# Tuning a nanobody against a bacterial transcriptional regulator

The target, a transcriptional regulator from Pseudomonadota (possibly just one domain of it): MRHQTIDEVATVSFLKRLFGGGGGGAAKQAAAVEYKGFSIRPDPFPSGNQFQTAGVIEKEIGGEPKVHRFIRADRHGTREDAENFAIEKGKQIIDEQGDRLFG

The starting nanobody: QVQLVESGGGLVQAGGSLRLSCAASGRITSNYSMGWFRQAQGKEREFVATIRWSTGRTYYTNSVKGRFTISRDDATNTVYLQMNSLKPEDTAIYYCAAARLTYDGGYAPESVFDYWGQGTQVTVSS

The predicted pose of the binder on its target:
Amino acid sequence: MRHQTIDEVATVSFLKRLFGGGGGGAAKQAAAVEYKGFSIRPDPFPSGNQFQTAGVIEKEIGGEPKVHRFIRADRHGTREDAENFAIEKGKQIIDEQGDRLFG
Amino acid sequence: QVQLVESGGGLVQAGGSLRLSCAASGRITSNYSMGWFRQAQGKEREFVATIRWSTGRTYYTNSVKGRFTISRDDATNTVYLQMNSLKPEDTAIYYCAAARLTYDGGYAPESVFDYWGQGTQVTVSS
């Protein structure tokens, strides 16, 4: 039985469009967590019937918004578990690199 | 700003080899990941391979494992894709991409990459 990679890619792309746009819609998005002056926003995405860990680390430096993304291979059974894991890993990345994330 | 320029595409017989190059005009620093995506006629662009700049660690989509090798040359700010045992299914436009990204495997959506090259055509004849 062959897995349809196109359907998985299209699903992820569609969800990114729905959640990636700004606006006044009622779209659910995980709250950012503040940590050592950084903002960590969990951003897991569907991968098969699970959620792959991912997130966005942000900080304003010198009046400029700076962004660093991370994607991990681990997957979780619920979006909430993947979100919690993304926050933990975001904190770890910040502890290891600090502002060098943006250099 | 980072600008990416691919080269090395062309026509090659099935079973043959080709090496793609992607030169970055901006400074690629330790917090970047670079990679290759490809887009066949009428299909969505798909992930091929990535490399974490700081460690040289590599990741591949399953269909190219054992055939393709991604590598980097820090001195020339260039990433390479060595493609061996080419198949007609590898025919596509190949794009180089880069982002401030810590990538540890799994699926890599194209939407997380900030910088893209113009693409280079690879055509594998049967």
């Amino acid at each position: 039985m062959r897995h349809q990679t196109i359907d998985e890619v299209a699903t992820v792309s569609f969800l990114k469009r729905l959640f990636g746009g700004g606006g006044g819609g009622a779209a659910k998005q995980a709250a950012a967590v503040e940590y050592k002056g950084f903002s960590i926003r969990p951003d897991p995405f569907p991968s098969g019937n699970q959620f792959q860990t991912a997130g966005v680390i942000e900080k304003e430096i010198g009046g400029e918004p700076k962004v660093h993304r991370f994607i991990r291979a681990d997957r979780h059974g619920t979006r909430e578990d993947a979100e919690n894991f993304a926050i933990e890993k975001g904190k770890q990345i910040i502890d290891e690199q600090g502002d060098r994330l943006f250099g | 700003q980072v600008q990416l320029v691919e080269s090395g595409g062309g026509l090659v017989q099935a079973g043959g080899s080709l090496r793609l190059s992607c030169a970055a005009s901006g400074r690629i620093t330790s917090n970047y990941s670079m990679g290759w995506f490809r887009q066949a006629q009428g299909k969505e662009r798909e992930f091929v391979a990535t490399i974490r700049w700081s460690t040289g660690r590599t990741y591949y989509t399953n269909s190219v494992k054992g055939r393709f090798t991604i590598s980097r040359d820090d001195a020339t700010n260039t990433v390479y894709l060595q493609m061996n045992s080419l198949k007609p299914e590898d025919t596509a436009i190949y794009y180089c991409a880069a982002a401030r990204l810590t990538y540890d495997g799994g699926y890599a959506p194209e939407s997380v990459f900030d910088y893209w090259g113009q693409g280079t055509q690879v055509t594998v004849s049967s």

The site centers on a target strand that includes His68, Arg69, Phe70 and Ile71. The nanobody's CDR3 loop lies alongside it, pairing backbone to backbone through Arg100, Thr102 and Asp104, then continues toward target Gln52 and Phe45. CDR1 meets the end of the target chain, from Arg100 to Gly103.

All structures and changes in binding here are computed, not measured: a model predicts each interface and then judges it. Residues are numbered sequentially along each chain, without an antibody numbering scheme. Every swap is made in the nanobody, on the best design so far, and compared with that design.

## Step 1: Thr29→Lys

Problem: In CDR1, Thr29 rests against target Gly103 and hydrogen-bonds to its backbone. What happens with a long, positive lysine here?

Solution: The swap is predicted to diminish binding greatly, so the starting design stays. The model cannot place the variant with confidence. Lysine may be too long to reproduce threonine's close hydrogen bond.

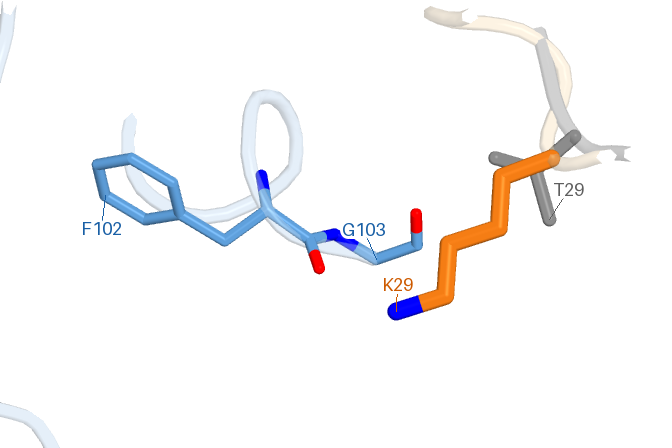
Thr29→Lys overlaid on the earlier pose near target Phe102 and Gly103, with the old side chain gray, the new one orange and target residues blue. Only one of the repeated predictions is pictured each time, with dashes for its possible hydrogen bonds; the text goes by what most predictions agree on, which may be fewer bonds.

## Step 2: Pro109→Asn

Problem: Pro109 in CDR3 packs against target Phe45. How does a polar asparagine compare?

Solution: Predicted binding is sharply diminished, and proline stays. No reliable pose emerges. Proline both stiffens the loop and offers a nonpolar face to the aromatic ring, and losing either could matter.

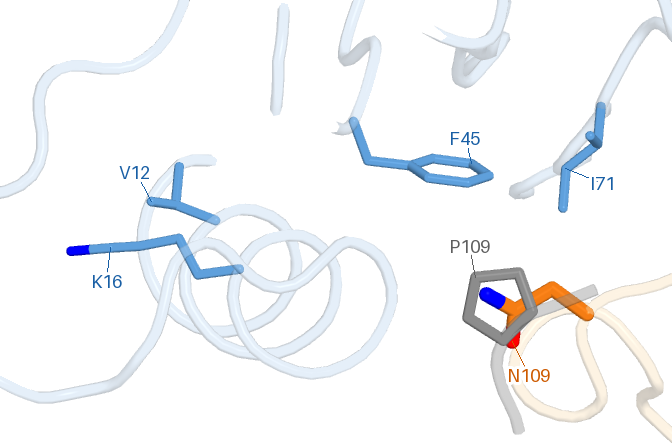
Pro109→Asn, with target Val12, Lys16, Phe45 and Ile71.

## Step 3: Val112→Tyr

Problem: Val112 in CDR3 sits against target Arg69 and Ile71. What does a much larger tyrosine do?

Solution: It is predicted to boost binding, and this variant becomes the best design so far. Tyr112 keeps both contacts, extends its packing to target Ala54 and Asp43, and hydrogen-bonds to Asp43. Nearby, nanobody Asp114 gains a salt bridge with target Arg69. The ring probably covers surface that valine cannot reach, while delivering a hydroxyl to a polar partner.

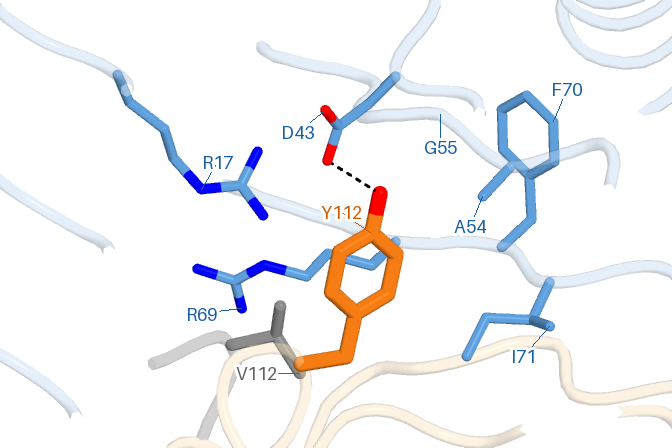
Val112→Tyr, with target residues including Asp43, Ala54, Arg69 and Ile71.

## Step 4: Thr102→Val

Problem: Thr102 in CDR3 pairs with the backbone of target Arg69 and Ile71, hydrogen-bonds to His68 and leans on Phe70. How does valine, similar in shape but nonpolar, fare?

Solution: Valine is predicted to diminish binding severely and is dropped. The variant has no dependable pose. Since the swap trades a hydroxyl for a methyl, the side-chain hydrogen bond to target His68 is the likeliest missing piece.

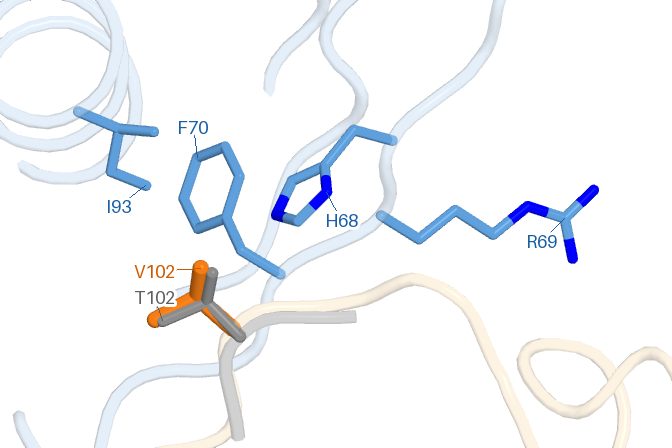
Thr102→Val, with target His68, Arg69, Phe70 and Ile93.

## Step 5: Gly106→Asn

Problem: Gly106 in CDR3 only grazes target Gln52 and Ala73. What comes of adding an amide side chain?

Solution: Modelled binding is greatly diminished, so glycine remains. Asn106 hardly reaches target Gln52. Nanobody Asn31 gains contacts with target His68 and Gln97, but CDR3 loses backbone hydrogen bonds from Gly105 and Tyr107 to target Gln52, and from Thr102 to target His68. The side chain seems to disturb its neighbors while adding little itself.

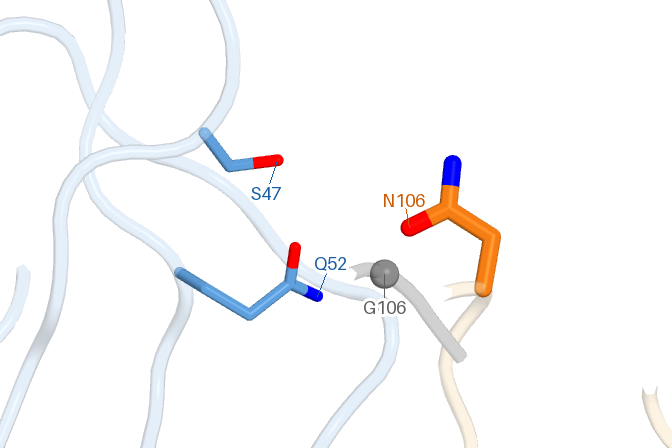
Gly106→Asn near target Ser47 and Gln52, with the earlier nanobody overlaid on the variant's pose.

## Step 6: Tyr103→Arg

Problem: Tyr103 in CDR3 lies against target Ile71. What is the effect of trading its ring for arginine?

Solution: The trade is predicted to diminish binding by a wide margin and is not kept. The model finds no convincing arrangement for the pair. A flexible, charged side chain is probably a poor partner for nonpolar isoleucine.

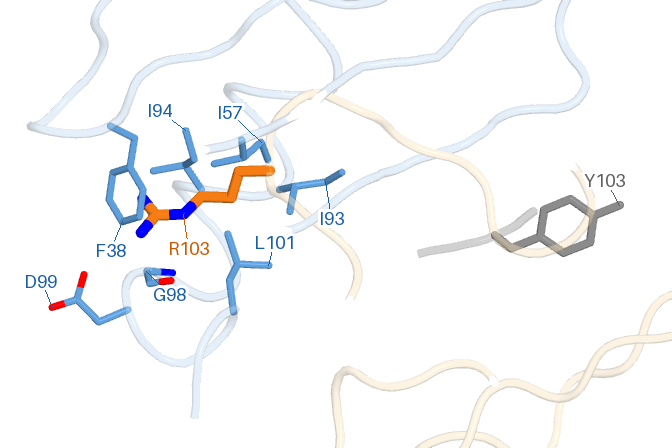
Tyr103→Arg overlaid on the earlier pose, with target residues including Phe38, Ile57, Ile93 and Ile94.

## Step 7: Pro109→Phe

Problem: Phenylalanine, like Pro109, is nonpolar. How does it serve as the partner for target Phe45?

Solution: Binding is predicted to diminish steeply, and proline is retained. With no trustworthy pose, there is no sign that the two aromatic rings stack. Nonpolar character alone appears insufficient, which points to proline's compact size or its constraint on the backbone.

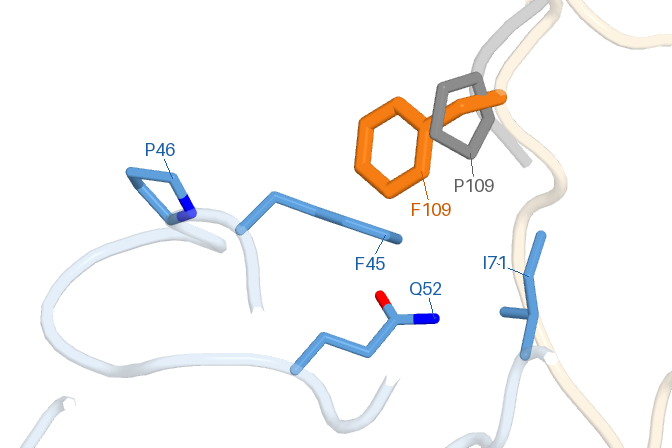
Pro109→Phe overlaid on the earlier pose, with target Phe45, Pro46, Gln52 and Ile71.

## Step 8: Gly106→Val

Problem: Gly106 offers target Gln52 and Ala73 almost no surface. What does a branched, nonpolar valine change?

Solution: This swap is predicted to diminish binding greatly and is set aside. Val106 does pack against target Ile71 and Ala73, and nanobody Asn31 and Asp104 gain contacts. However, nanobody Gly105 loses its bond to target Gln52, while nanobody Thr102 loses its backbone bond to target His68 and its packing with Phe70. The added packing apparently cannot repay those losses.

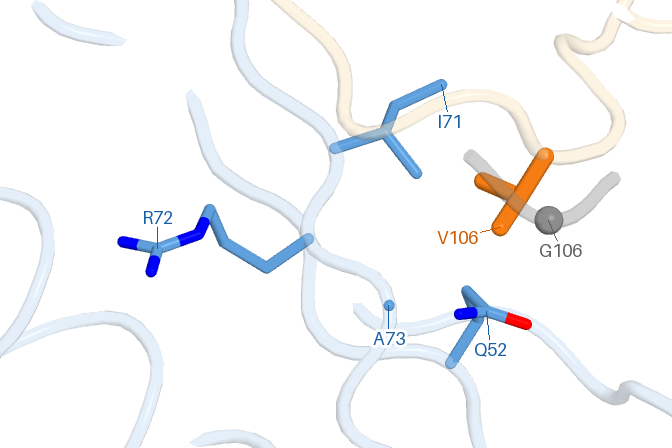
Gly106→Val, with target Gln52, Ile71, Arg72 and Ala73.

## Step 9: Asp104→Asn

Problem: Asp104 in CDR3 pairs with the backbone of target Ile71 and forms a salt bridge with Arg72. What if its shape stays but its charge goes?

Solution: The model predicts strongly diminished binding, so aspartate stays. The variant's placement is uncertain. Asparagine can make backbone hydrogen bonds but no salt bridge, suggesting that the charge opposite target Arg72 matters.

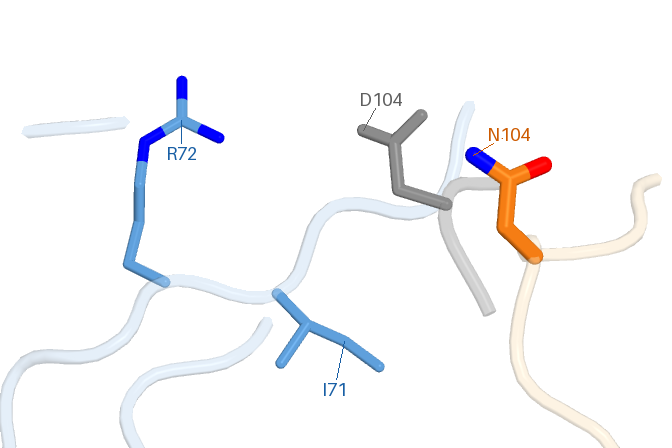
Asp104→Asn, with target Ile71 and Arg72.

## Step 10: Pro109→Ser

Problem: Pro109 meets target Phe45 with a compact ring. What happens with serine, which is also small?

Solution: Serine is predicted to diminish binding heavily and is discarded. The nanobody shifts on the target, and Ser109 finds no lasting contact. Taken with asparagine and phenylalanine, this suggests that the proline ring itself helps position the loop.

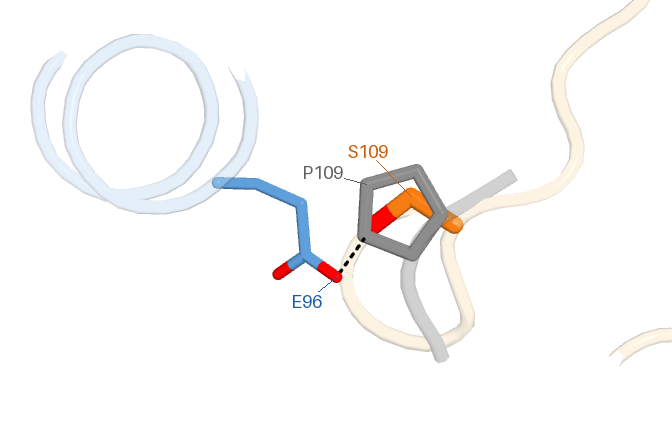
Pro109→Ser near target Glu96, with the earlier nanobody overlaid on the variant's pose.

## Step 11: Gly106→Ser

Problem: Gly106 just brushes target Gln52 and Ala73. How does an addition as small as serine play out?

Solution: It is predicted to diminish binding greatly, leaving glycine in place. Ser106 packs against target Gln52, and nanobody Asn31 and Asp104 add contacts, but nanobody Gly105 and Tyr107 lose their backbone bonds to Gln52. Even a small side chain may reshape this stretch of loop.

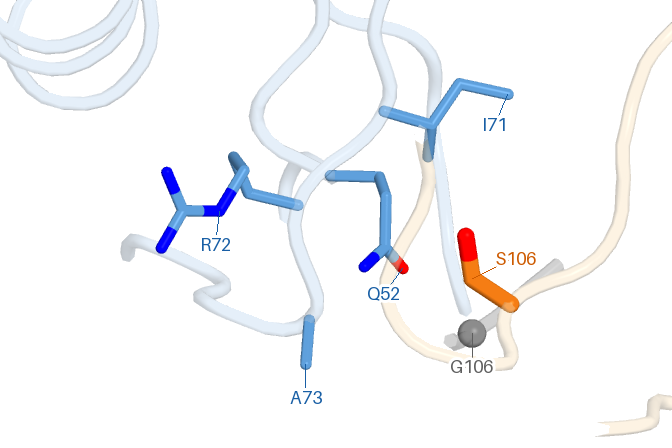
Gly106→Ser, with target Gln52, Ile71, Arg72 and Ala73.

## Step 12: Tyr112→Arg

Problem: Tyr112 hydrogen-bonds to target Asp43 and packs against it, Ala54, Arg69 and Ile71. What does a positive arginine do near that aspartate?

Solution: Predicted binding is severely diminished, and tyrosine is kept. No credible pose supports a new salt bridge. Arginine lacks the broad nonpolar ring and may also be repelled by target Arg69.

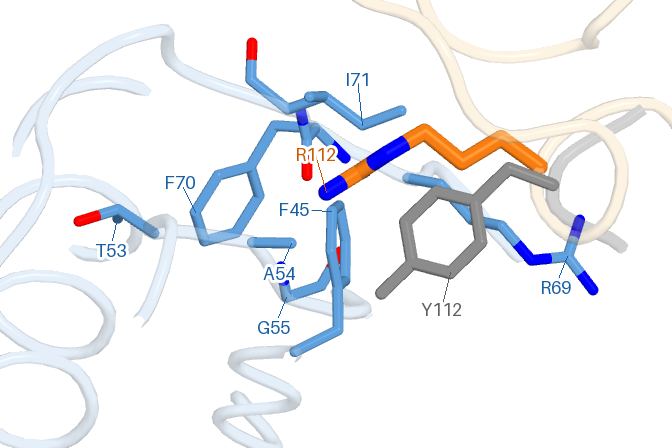
Tyr112→Arg overlaid on the earlier pose, with target residues including Phe45, Ala54, Arg69 and Ile71.

## Step 13: Gly105→Arg

Problem: Gly105 in CDR3 hydrogen-bonds to target Gln52 through its backbone. What follows from giving it a long, positive side chain?

Solution: Arginine is predicted to diminish binding sharply and is not carried forward. The model cannot settle on a pose. Crowding, lost backbone freedom or repulsion from target Arg72 could each contribute.

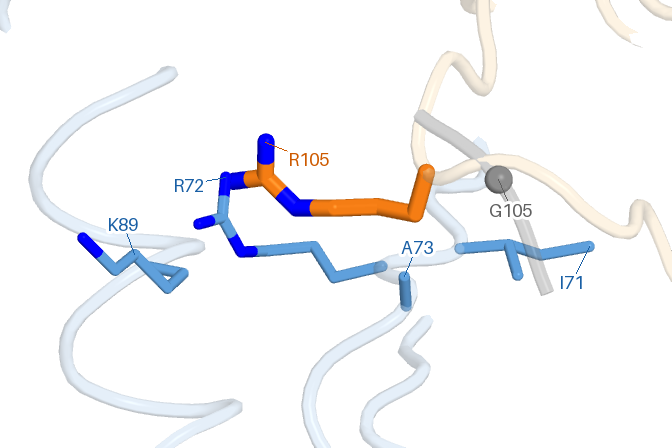
Gly105→Arg overlaid on the earlier pose, with target Ile71, Arg72, Ala73 and Lys89.

## Step 14: Gly106→Leu

Problem: Gly106 makes only glancing contact with target Gln52 and Ala73. How does leucine, which branches farther from the backbone than valine, perform?

Solution: Computed binding is greatly diminished, so the swap is dropped. Leu106 lies against target Ile71 and Ala73, and nanobody Asn31 against target His68. Yet nanobody Gly105 and Tyr107 lose their bonds to target Gln52, and nanobody Thr102 comes away from target Phe70. Again, new nonpolar contact seems to displace more valuable interactions.

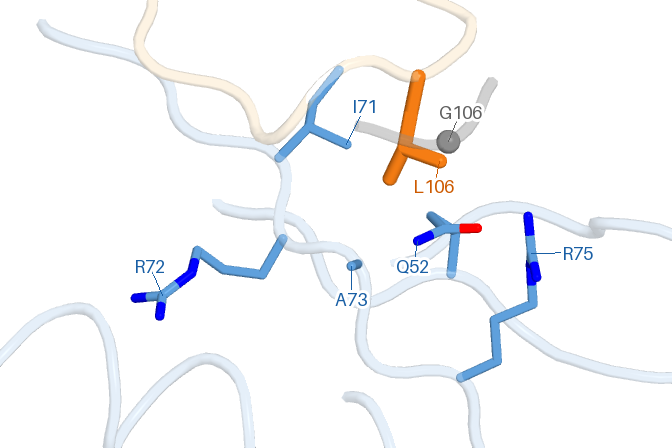
Gly106→Leu, with target Gln52, Ile71, Arg72, Ala73 and Arg75.

## Step 15: Asp104→Thr

Problem: Asp104 combines backbone pairing to target Ile71 with a salt bridge to Arg72. What does threonine, a common residue in strands, bring?

Solution: The swap is predicted to diminish binding severely, and aspartate remains. No reliable complex emerges. Two different neutral replacements now share this outcome, strengthening the inference that the negative charge is needed.

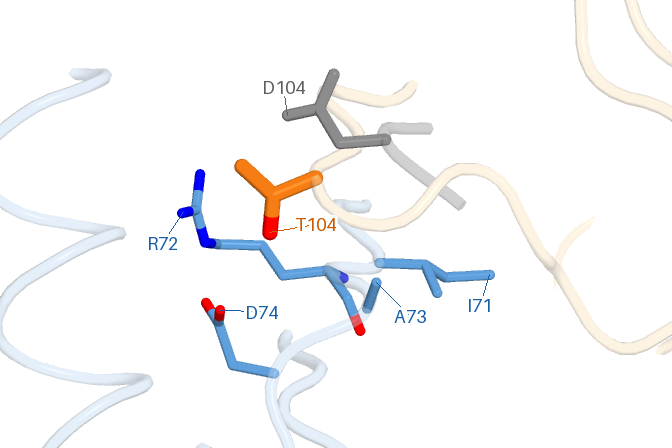
Asp104→Thr overlaid on the earlier pose, with target Ile71, Arg72, Ala73 and Asp74.

## Step 16: Tyr112→Asp

Problem: Tyr112 spans target Asp43, Ala54, Arg69 and Ile71. What happens when a short, negative aspartate faces that arginine?

Solution: Aspartate is predicted to diminish binding, so tyrosine stays. Asp112 does form a salt bridge with target Arg69, but the nanobody sits in a different pose. One charge pair probably cannot replace tyrosine's broad packing and its hydrogen bond.

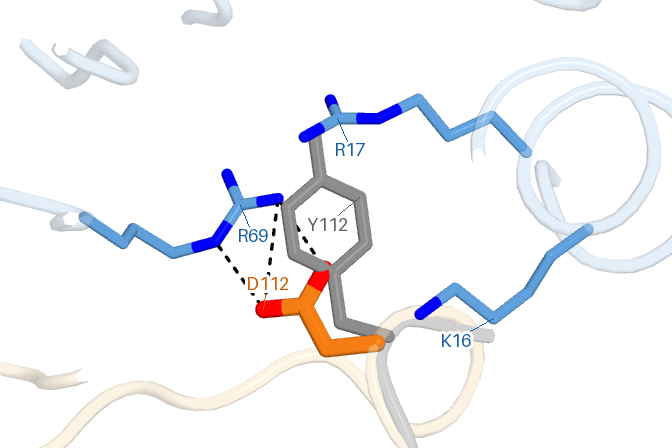
Tyr112→Asp near target Lys16, Arg17 and Arg69, with the earlier nanobody overlaid on the variant's pose.

## Step 17: Gly106→Thr

Problem: Gly106 lightly touches target Gln52 and Ala73. What about threonine, which combines branching with a hydroxyl?

Solution: Binding is predicted to diminish greatly, and glycine is retained. Thr106 rests on target Gln52, and nanobody Asn31 and Asp104 gain contacts, while nanobody Gly105 and Tyr107 lose their bonds to Gln52. Every replacement tried here breaks the Gly105 bond, so the loop probably needs a shape that glycine adopts most easily.

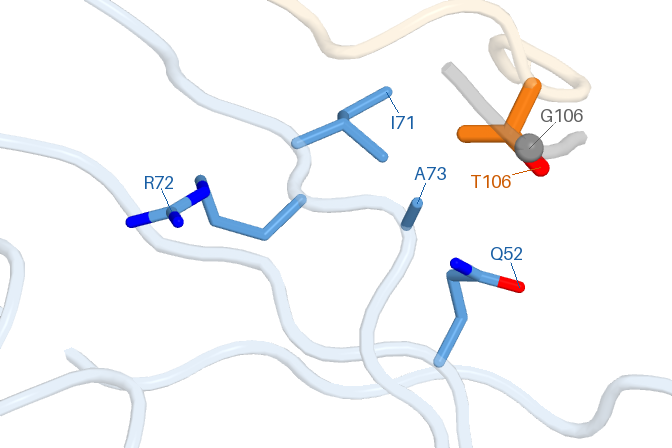
Gly106→Thr, with target Gln52, Ile71, Arg72 and Ala73.

## Step 18: Asp114→Thr

Problem: Asp114 in CDR3 forms a salt bridge with target Arg69. What does a neutral threonine do here?

Solution: Threonine is predicted to boost binding, and it joins Tyr112 in the best design so far. The salt bridge is gone, and Thr114 scarcely reaches target Arg69, so the contacts do not explain the gain. One possibility is that the bridge never repays the cost of stripping water from aspartate.

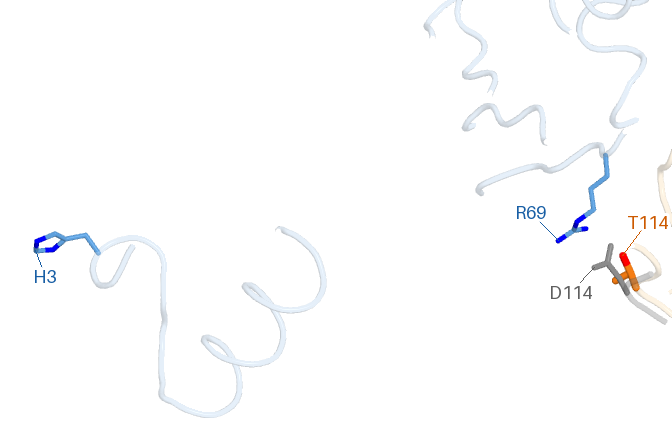
Asp114→Thr, with target His3 and Arg69.

## Step 19: Gly105→Asp

Problem: Gly105 engages target Gln52 with a backbone hydrogen bond. How does a short, negative side chain affect things?

Solution: The model predicts greatly diminished binding, and glycine stays. The variant cannot be placed with any certainty. Because both charges fare poorly here, the likelier cause is having a side chain at all.

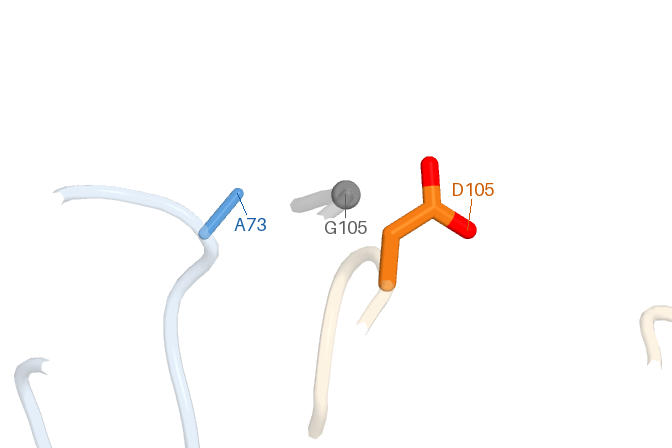
Gly105→Asp, with target Ala73.

## The resulting design and what the target wants

The best design overall carries Val112→Tyr + Asp114→Thr, which together are predicted to boost binding greatly over the start. Its interface is modelled with confidence.

Its sequence: QVQLVESGGGLVQAGGSLRLSCAASGRITSNYSMGWFRQAQGKEREFVATIRWSTGRTYYTNSVKGRFTISRDDATNTVYLQMNSLKPEDTAIYYCAAARLTYDGGYAPESYFTYWGQGTQVTVSS

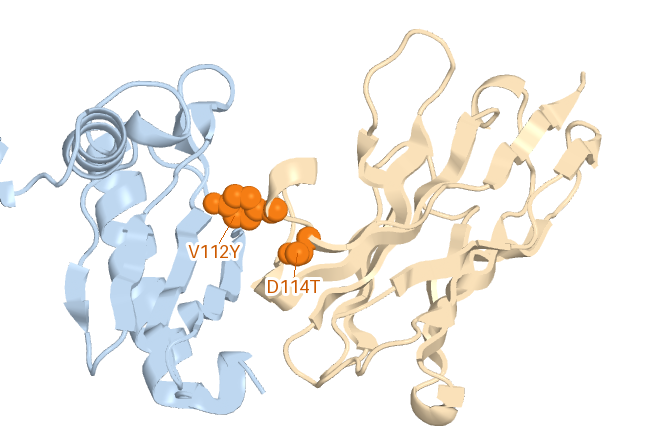
The whole final complex, with the target pale blue, the nanobody pale orange and the side chains of Val112→Tyr + Asp114→Thr as orange spheres.

The predictions favor a binder whose CDR3 residues 100 to 104 pair with the target's strand around Arg69 and Ile71. Along that stretch, they favor threonine's hydroxyl at 102 for target His68, a tyrosine ring at 103 for target Ile71, and a negative charge at 104 for target Arg72.

Farther along, they favor glycines at nanobody positions 105 and 106, which appear to preserve backbone hydrogen bonds to target Gln52, and proline at 109 against target Phe45. Position 112 does best with tyrosine, which in the final model hydrogen-bonds to target Asp43 and packs against Phe45, Ala54, Arg69 and Ile71. Threonine is preferred to aspartate at 114, and to lysine at 29 in CDR1.

The predictions argue against adding side chains at the two glycines, replacing the proline, or putting charges where the tyrosines pack. They also show that each contact needs judging in its setting: new packing at 106 comes with much weaker predicted binding, and the salt bridge at 104 appears important while the one at 114 is dispensable.